A phenylalanine near the start of a helix stood out in the binding site on this target, a response regulator from Mucilaginibacter (the sequence may represent just one domain). It belonged to a hydrophobic patch bordered by charged side chains and loops. The binder was a helical miniprotein of 92 residues.

Target sequence: MYHVQNLVIIDDDPFFHFIIKKLMNRHTSSTTVTYSWDVMSVIDFLRNNYNDPLKLPDFIFVDLNMPVFSGWDFMKLYNDLHKIIYKTIKIYVVSSSIDPNNMRKALSYPFISNYIIKPISSEKIEEILTSL

Starting binder: MSDDEEDKLLEEFMELDKEFQRLYKRFEKVKKKNKDNEEVKEAIEFLEELKENAKKGGPLKDLIEQLKELLEMIKDVVEEDEKKKKKKKKKQ

Modelled complex:
Amino acid sequence: MYHVQNLVIIDDDPFFHFIIKKLMNRHTSSTTVTYSWDVMSVIDFLRNNYNDPLKLPDFIFVDLNMPVFSGWDFMKLYNDLHKIIYKTIKIYVVSSSIDPNNMRKALSYPFISNYIIKPISSEKIEEILTSL
Amino acid sequence: MSDDEEDKLLEEFMELDKEFQRLYKRFEKVKKKNKDNEEVKEAIEFLEELKENAKKGGPLKDLIEQLKELLEMIKDVVEEDEKKKKKKKKKQ
């Protein structure tokens, strides 16, 4: 493949951002990571770039519990947007919630690839980034 | 060499974070019941400062020492509350 992968992190937990930064430095790669505290800035970016697969991320990790706009708000907004976006973006919910109802609800959205319970391991990140 | 040391430190931080998450569930219950307790207030303030240091990307060794200290503070508060539960059962 002929391009760098892009991962977007949407999470309000600074320990999670810190851990991911350290894990990704070790992973060595060809993955660019954007860290966001804010659902709406990511949604606006996707909306403004819906027809440009080179600008769109390859992966999104989104947390459920965030102030102002939650991961649920992200999924509702993306549900309309994913129908027009010129790329299949692999979206993972990454959450500390072990509630089976949350897992079923998140996985009911067709664009959610998986639900991952925090903490995410280096092995899981590698599995995700090397999958198709 | 320094990458191996960093990896070991990161593994240590992640293990401490796991322990923190377990203990924090118990601490949240204590926090709700004991809002005026000075040891509870001190632990909350320390946690918030530690979060800010993590945002800044401070040295991993410093974050580890701070998280260890926080865990000790929270453990003390939780254990004291659990001892008081025997007294609270009397009051019910």
């Amino acid at each position: 493949m002929y391009h760098v992968q892009n991962l977007v992190i949407i999470d309000d937990d600074p320990f999670f951002h810190f851990i991911i930064k350290k894990l990704m430095n070790r992973h060595t790669s060809s993955t660019t990571v954007t860290y966001s505290w804010d659902v709406m800035s990511v949604i606006d970016f996707l909306r403004n770039n819906y027809n440009d697969p080179l600008k769109l991320p390859d992966f999104i990790f989104v947390d459920l519990n965030m102030p102002v706009f939650s991961g649920w708000d992200f999924m509702k907004l993306y549900n309309d947007l994913h129908k027009i976006i010129y790329k299949t973006i692999k979206i993972y919910v990454v959450s500390s919630s072990i509630d089976p109802n949350n897992m079923r609800k998140a996985l009911s959205y067709p664009f959610i690839s998986n639900y991952i319970i925090k903490p995410i391991s280096s092995e899981k990140i590698e599995e995700i980034l090397t999958s198709l | 060499m320094s990458d191996d040391e960093e990896d070991k430190l990161l593994e240590e931080f992640m293990e401490l974070d796991k322990e923190f998450q377990r203990l924090y569930k118990r601490f949240e219950k204590v926090k709700k019941k004991n809002k005026d307790n000075e040891e509870v207030k001190e632990a909350i303030e320390f946690l918030e400062e530690l979060k800010e240091n993590a945002k800044k990307g401070g040295p991993l060794k410093d974050l580890i020492e701070q998280l260890k200290e926080l865990l000790e503070m929270i453990k003390d508060v939780v254990e004291e509350d659990e001892k008081k539960k025997k007294k609270k059962k009397k009051k019910q």

All structures and outcomes were computed, not measured, with changes in binding inferred from how a predictive model rated each variant's interface.

At the outset, the binder's first helix lay across target Phe15, Phe18, Ile19 and Leu23 and formed salt bridges with target Lys22 and Arg26. Its second helix met target Pro14, Phe15 and Trp37, and its third reached target Phe18. Each round modified the current lead, initially this starting design.

Round 1 tested Q21Y in the first helix, where binder Gln21 had no consistent contact with the target. Predicted affinity after Q21Y stood below that of the current lead. The tyrosine hydrogen-bonded to target Asp13 and rested against target Ser96. These new contacts did not explain the decline, though a rigid ring may have been awkward among the polar loops.

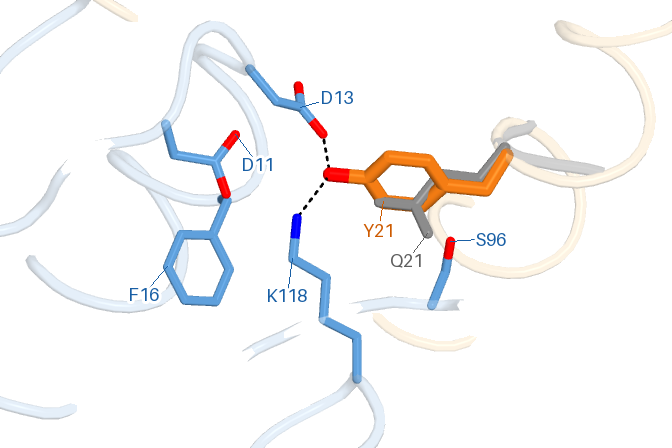
Q21Y near target Asp13, Ser96 and Lys118, with the old binder laid onto the new pose (old side chain gray, new one orange, target residues blue). Throughout, dashed lines are the polar contacts of just the one model drawn; the text goes by what most predictions agree on, which may be fewer bonds.

Round 2 tested L10F in the first helix, where binder Leu10 lay against target Lys22 and Leu23. The substitution produced much weaker predicted binding. The variant could not be placed reliably on the target, so its contacts were unknown. Phenylalanine is hydrophobic like leucine, but its larger, flat ring may have fitted the space poorly.

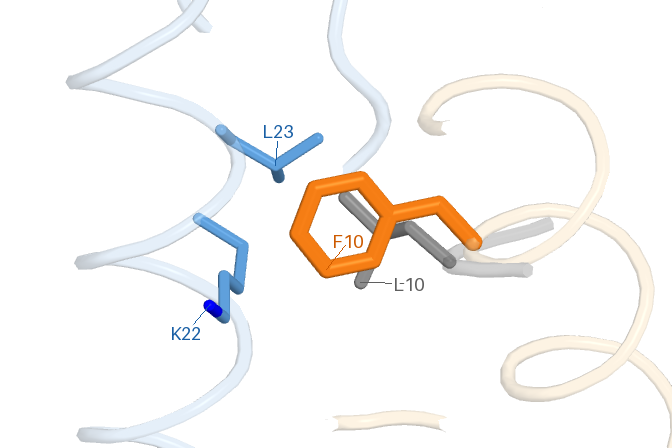
L10F beside target Lys22 and Leu23, with the variant laid onto the earlier design's pose.

Round 3 tested L47R in the second helix, where binder Leu47 only grazed target Phe15. With this change, predicted binding went down. No dependable arrangement of the complex emerged. A long, charged side chain may have been unwelcome at the edge of the hydrophobic patch, or may have disturbed the binder's own packing.

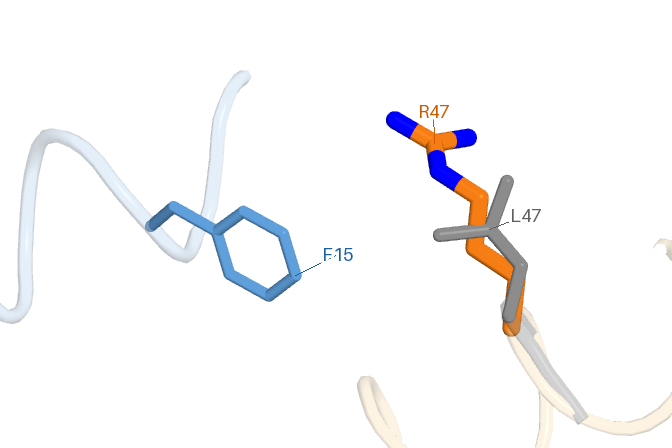
L47R beside target Phe15, with the variant laid onto the earlier design's pose.

Round 4 tested L63F in the third helix, where binder Leu63 contacted target Phe18. Predicted affinity fell below that of the current lead. The ring reached both target Phe15 and Phe18, binder Ala54 gained contact with Phe18, and the backbone of binder Gly58 hydrogen-bonded to target Lys22. However, binder Glu6 and Leu10 lost Lys22, and binder Phe13 lost Phe18, suggesting that the added bulk displaced the first helix.

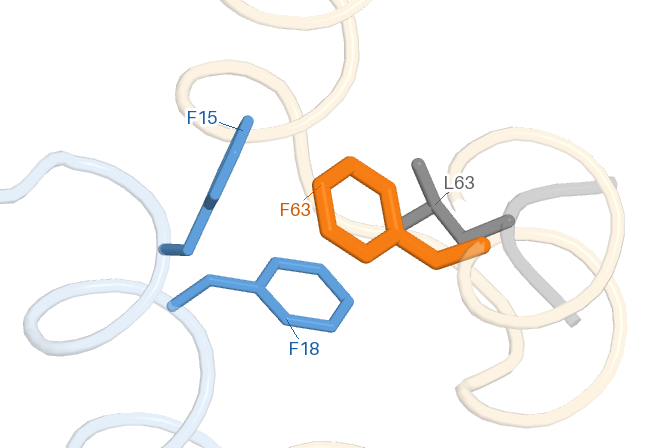
L63F with target Phe15 and Phe18.

Round 5 tested A54E in the second helix, where binder Ala54 sat against target Pro14 and Phe15. The result was far weaker binding in the prediction, and the position of the binder became uncertain. Alanine's methyl group allows a close approach to these nonpolar rings, which probably left neither room nor a polar partner for glutamate.

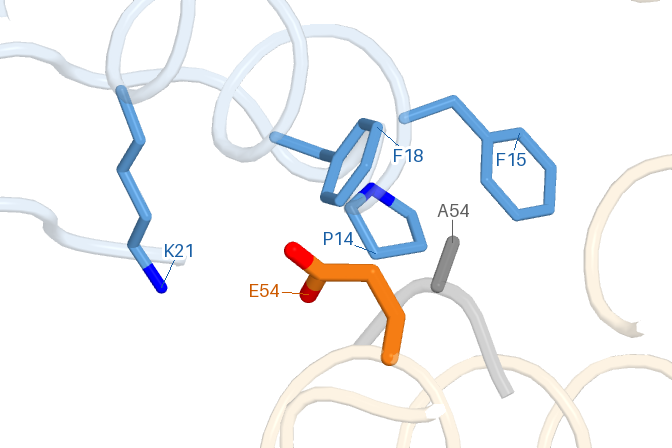
A54E with target Pro14, Phe15, Phe18 and Lys21.

Round 6 tested K51D in the same helix, where binder Lys51 also lay against target Pro14 and Phe15. Modelled binding went down, and no trustworthy pose was obtained. Lysine can cover nonpolar rings with its hydrocarbon stem, whereas aspartate is short, holds its charge near the backbone and favors helices less. Any of these differences could have contributed.

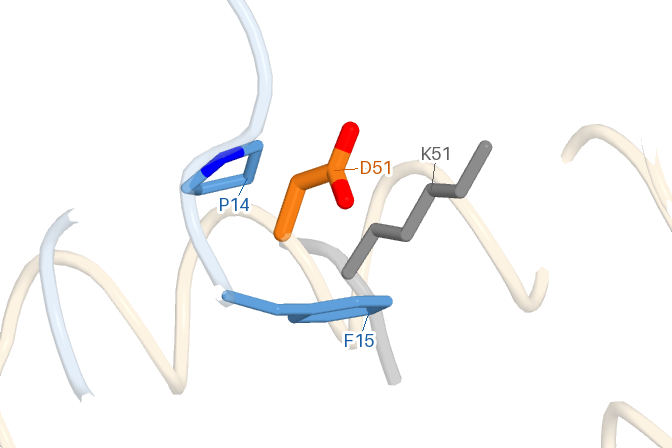
K51D with target Pro14 and Phe15.

Round 7 combined L10F, I44L and K55R. Binder Leu10 touched target Lys22 and Leu23, while in the second helix Ile44 had no regular target contact and Lys55 met target Pro14 and Trp37. Predicted affinity stood far below that of the current lead. The complex was too uncertain for contacts to be read. L10F had done similar harm alone, so the result said little about its companions.

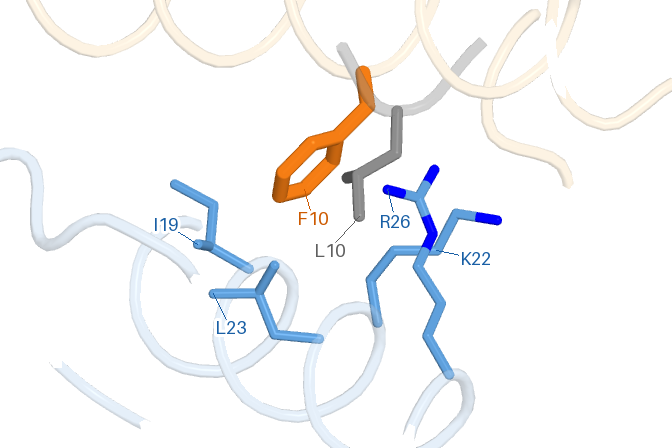
L10F with target Ile19, Lys22, Leu23 and Arg26.

Round 8 tested K55R alone, at the binder lysine lying against target Pro14 and Trp37. It produced much tighter predicted binding, and the variant became the current lead. Arginine touched the same residues, so the contacts alone did not account for the gain. Its flat guanidinium group can stack on tryptophan, which may have made it the better partner.

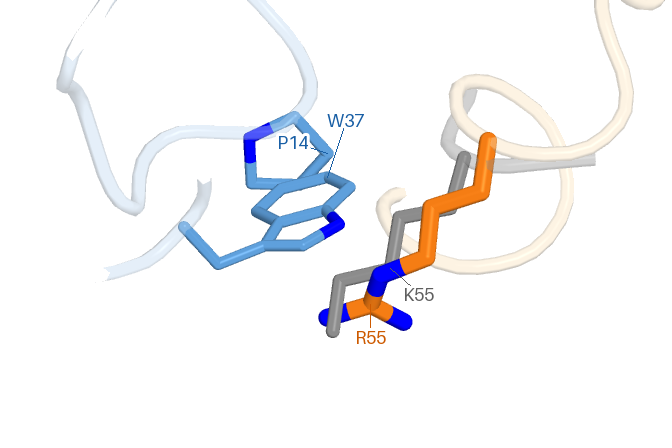
K55R with target Pro14 and Trp37.

Round 9 tested K18V in the first helix, where binder Lys18 touched target Pro119. Predicted binding went up, and the substitution was carried forward. Valine contacted target Lys118 as well as Pro119, and binder Asp17 lay against target Ile19, while binder Lys51 lost target Phe15 and binder Arg55 lost target Pro14. A compact hydrophobic group plausibly suited the proline ring and lysine stem, and also removed a positive charge near Lys118.

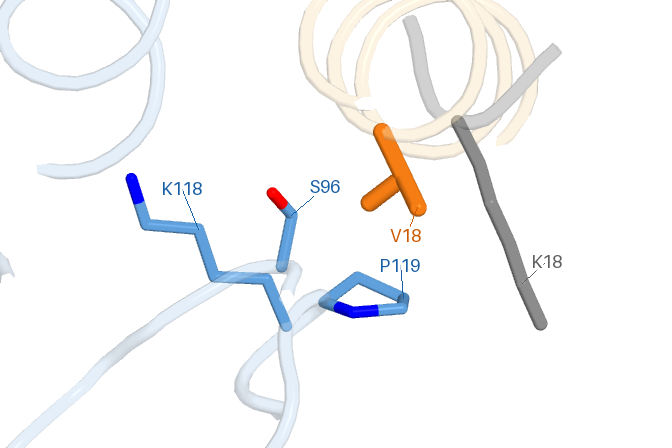
K18V with target Ser96, Lys118 and Pro119.

Round 10 combined Q21Y, K56G and L67M. In the current lead, binder Gln21 hydrogen-bonded to target Asp13, Lys56 in the second helix made no lasting target contact, and Leu67 in the third brushed target Phe15. Expected affinity stood below that of the lead. The tyrosine bonded to target Asn65 instead and lay against it and Ser96, methionine settled against Phe15, and glycine stayed clear of the target. The lost Asp13 bond or a helix loosened by glycine could have been responsible, but the effects were not separable.

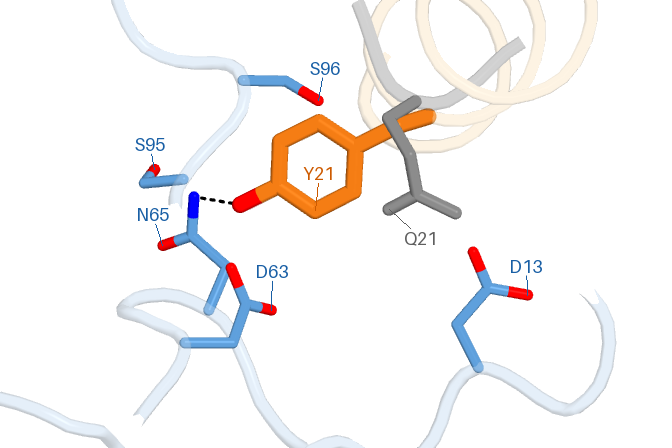
Q21Y with target Asp13, Asp63, Asn65 and Ser96.

Round 11 tested L10F on the current lead, in which binder Leu10 contacted target Ile19, Lys22 and Leu23. This gave much weaker predicted binding. The ring kept the same neighbors, and binder Leu67 gained contact with target Phe15. No lost contact explained the drop, which suggested that side-chain shape mattered here.

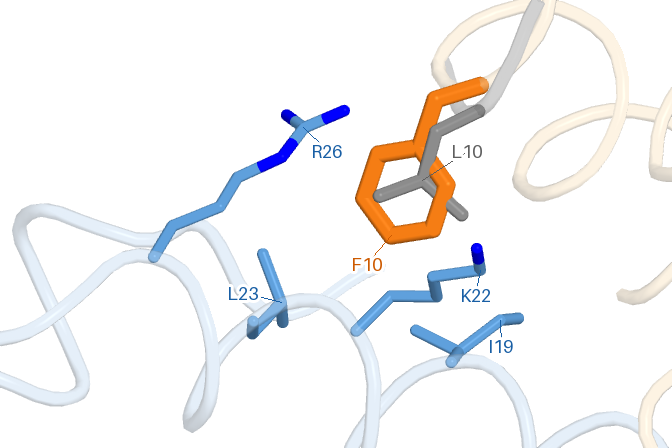
L10F with target Ile19, Lys22, Leu23 and Arg26.

Round 12 combined L10R, V18S and R55K. Binder Leu10 lay on target Ile19, Lys22 and Leu23, Val18 met target Lys118 and Pro119, and Arg55 was in marginal contact with target Pro14. Predicted binding went down sharply. Binder Arg10 touched Ile19 and Leu23 but came up against the like charge of target Arg26, the serine only skimmed valine's partners, and the lysine rested on target Trp37. Binder Ala54 gained target Phe18, but binder Glu6 lost its salt bridge to Lys22 and Asp17 left Ile19. Repulsion and the removal of earlier gains could all have contributed.

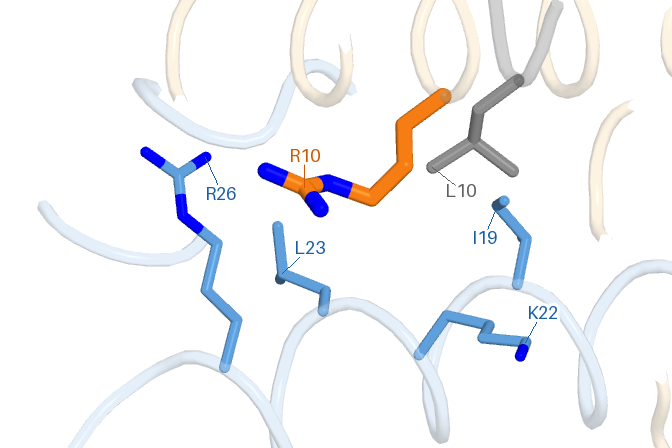
L10R with target Ile19, Lys22, Leu23 and Arg26.

Round 13 combined E15Y, Y24E and E28N, at first-helix positions where none of the binder's side chains consistently touched the target. Predicted affinity stood above that of the current lead, and all three were retained. The new residues made no persistent contacts either, but binder Gln21 gained a hydrogen bond to target Lys118. The benefit was presumably indirect, perhaps through the seating of the helix, and could not be assigned to any one substitution.

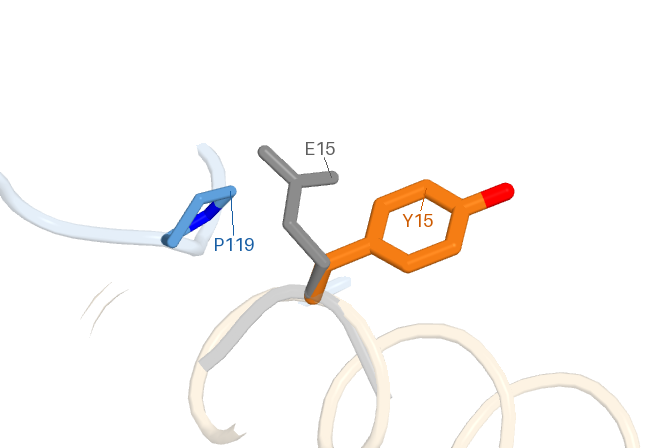
E15Y with target Pro119.

Round 14 combined L10F, Q21Y and A54N. Binder Leu10 touched target Ile19, Lys22 and Leu23, Gln21 hydrogen-bonded to target Asp13 and Lys118, and Ala54 sat against target Pro14 and Phe15. Together the changes produced far weaker modelled binding. Phenylalanine kept leucine's neighbors, tyrosine bonded to target Ser95 and lay against Asn65, Ser96 and Ser97, and asparagine bonded to the Pro14 backbone while touching Phe15. Binder Arg22 lost its hydrogen bond to the Ser96 backbone, Leu47 lost Phe15, and Leu63 lost target Phe18. The larger side chains may jointly have shifted the binder.

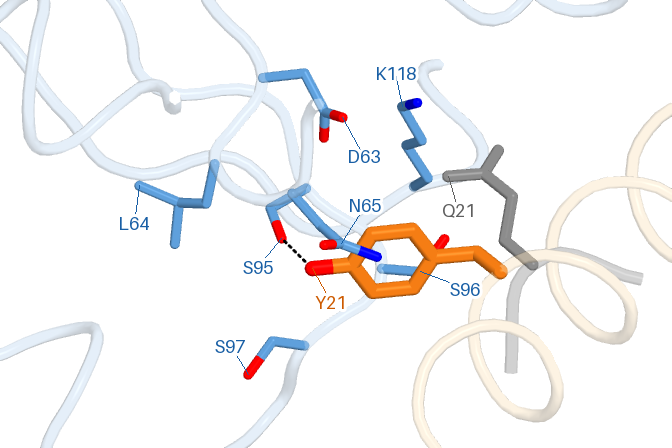
Q21Y with target Asn65, Ser95, Ser96, Ser97 and Lys118.

Round 15 tested E6F in the first helix, where binder Glu6 formed a salt bridge with target Lys22. Predicted binding stayed about where it was, and the lead was unchanged. The ring lay against target Lys22 and Arg26, so contact with their long side chains may have offset the lost charge pair.

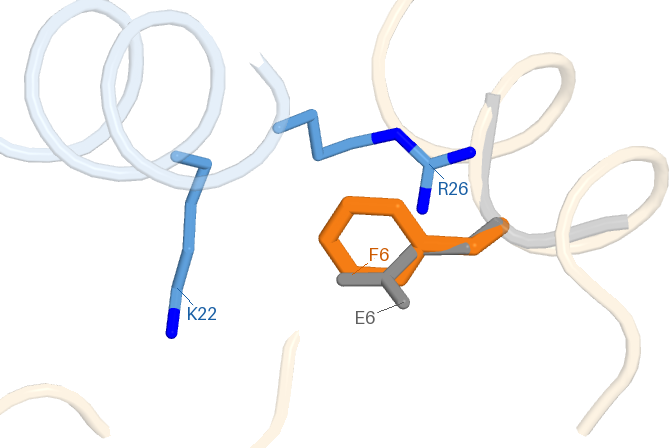
E6F with target Lys22 and Arg26.

Round 16 tested L67M, with binder Leu67 now resting against target Phe15. Computed affinity was roughly level with that of the current lead, which was kept. Methionine preserved the contact, and binder Lys51 regained Phe15. Either of these similarly sized hydrophobic side chains appeared adequate.

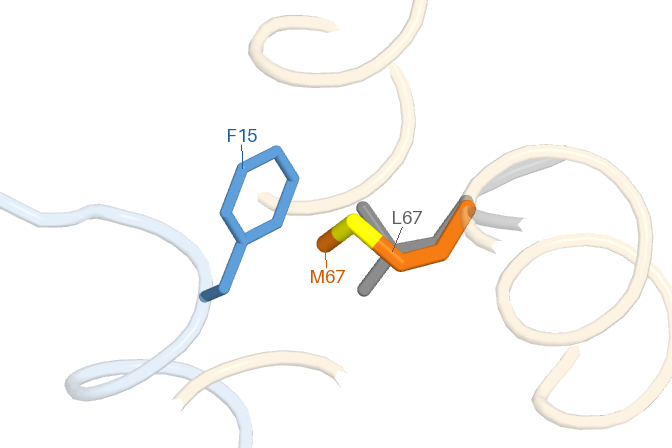
L67M with target Phe15.

Round 17 combined E6F, L10F and K25S in the first helix. Binder Glu6 paired with target Lys22, Leu10 touched target Ile19, Lys22 and Leu23, and Lys25 lightly contacted target Asn65. The combination gave weaker predicted binding. Binder Phe10 kept leucine's partners, but neither Phe6 nor Ser25 held a target contact. L10F was a likely contributor given its earlier behavior, although it was not isolated here.

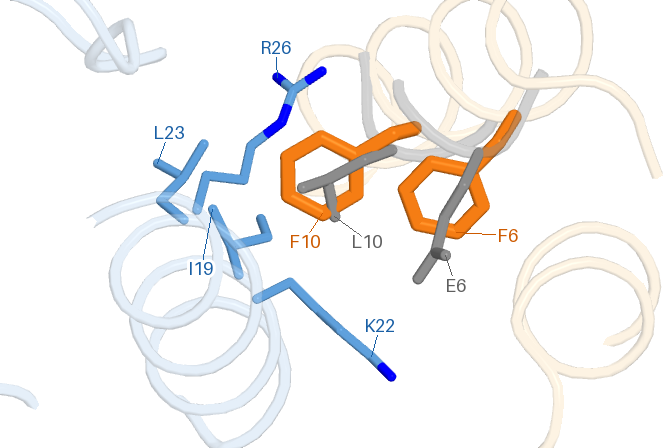
L10F and E6F with target Ile19, Lys22, Leu23 and Arg26.

Round 18 tested L60V in the third helix, where binder Leu60 lay against target Phe18. Predicted binding went down. Valine still touched Phe18, binder Asp3 gained a salt bridge and a backbone hydrogen bond to target Arg26, and binder Met14 reached target Ile120. Meanwhile, binder Glu6 lost target Lys22, Asp17 lost target Ile19, and Gln21 lost its bond to target Lys118. The shorter side chain may have let the binder settle at a less favorable angle.

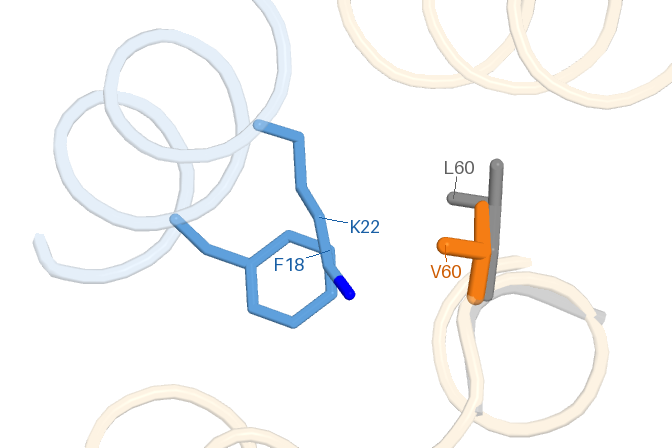
L60V with target Phe18 and Lys22.

Round 19 tested L10F alone on the current lead, with binder Leu10 still against target Ile19, Lys22 and Leu23. Predicted affinity stood below that of the lead. The ring retained these partners, while binder Glu6 lost its salt bridge to Lys22. Because L10F had also been unfavorable without that loss, poor fit remained the likelier explanation.

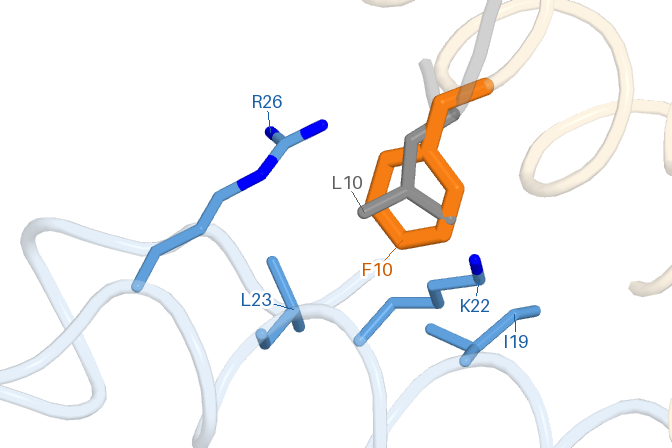
L10F with target Ile19, Lys22, Leu23 and Arg26.

The best design overall was the lead from round 13, carrying E15Y, K18V, Y24E, E28N and K55R. Its interface was modelled with confidence, and its predicted binding was far stronger than that of the starting design.

Final binder: MSDDEEDKLLEEFMYLDVEFQRLEKRFNKVKKKNKDNEEVKEAIEFLEELKENARKGGPLKDLIEQLKELLEMIKDVVEEDEKKKKKKKKKQ

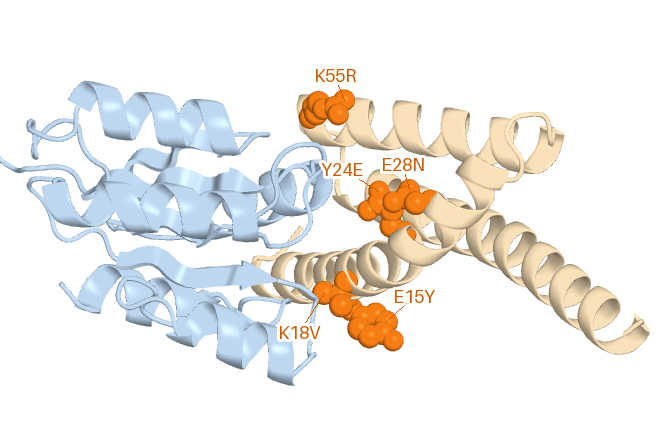
The whole final complex, with the target pale blue, the binder pale orange and side chains that differ from the start as orange spheres.

Overall, the predictions favored closely fitted nonpolar coverage of target Pro14, Phe15, Phe18, Ile19 and Leu23. Leucine was preferred at binder positions 10, 47, 60 and 63, alanine at 54 and lysine at 51, while 67 accepted leucine or methionine. Binder Phe13, Met14, Phe20 and Leu50 completed this surface but were never varied. At the rim, the predictions favored arginine at binder position 55 beside target Trp37, valine at 18 against target Lys118 and Pro119, and glutamine at 21 bonding to target Asp13 and Lys118. Binder Glu6 and Asp7 complemented target Lys22 and Arg26, although position 6 also tolerated phenylalanine.

The changes to avoid, according to the predictions, were aromatic rings at binder positions 10, 21 and 63, a shorter side chain at 60, and charges introduced beside target Pro14 and Phe15, as in L47R, K51D and A54E. A positive charge facing target Arg26 was also suspect, though tested only in combination. Several variants gained contacts yet lost predicted affinity, so the fit of each side chain appeared to matter more than how much of the target it reached.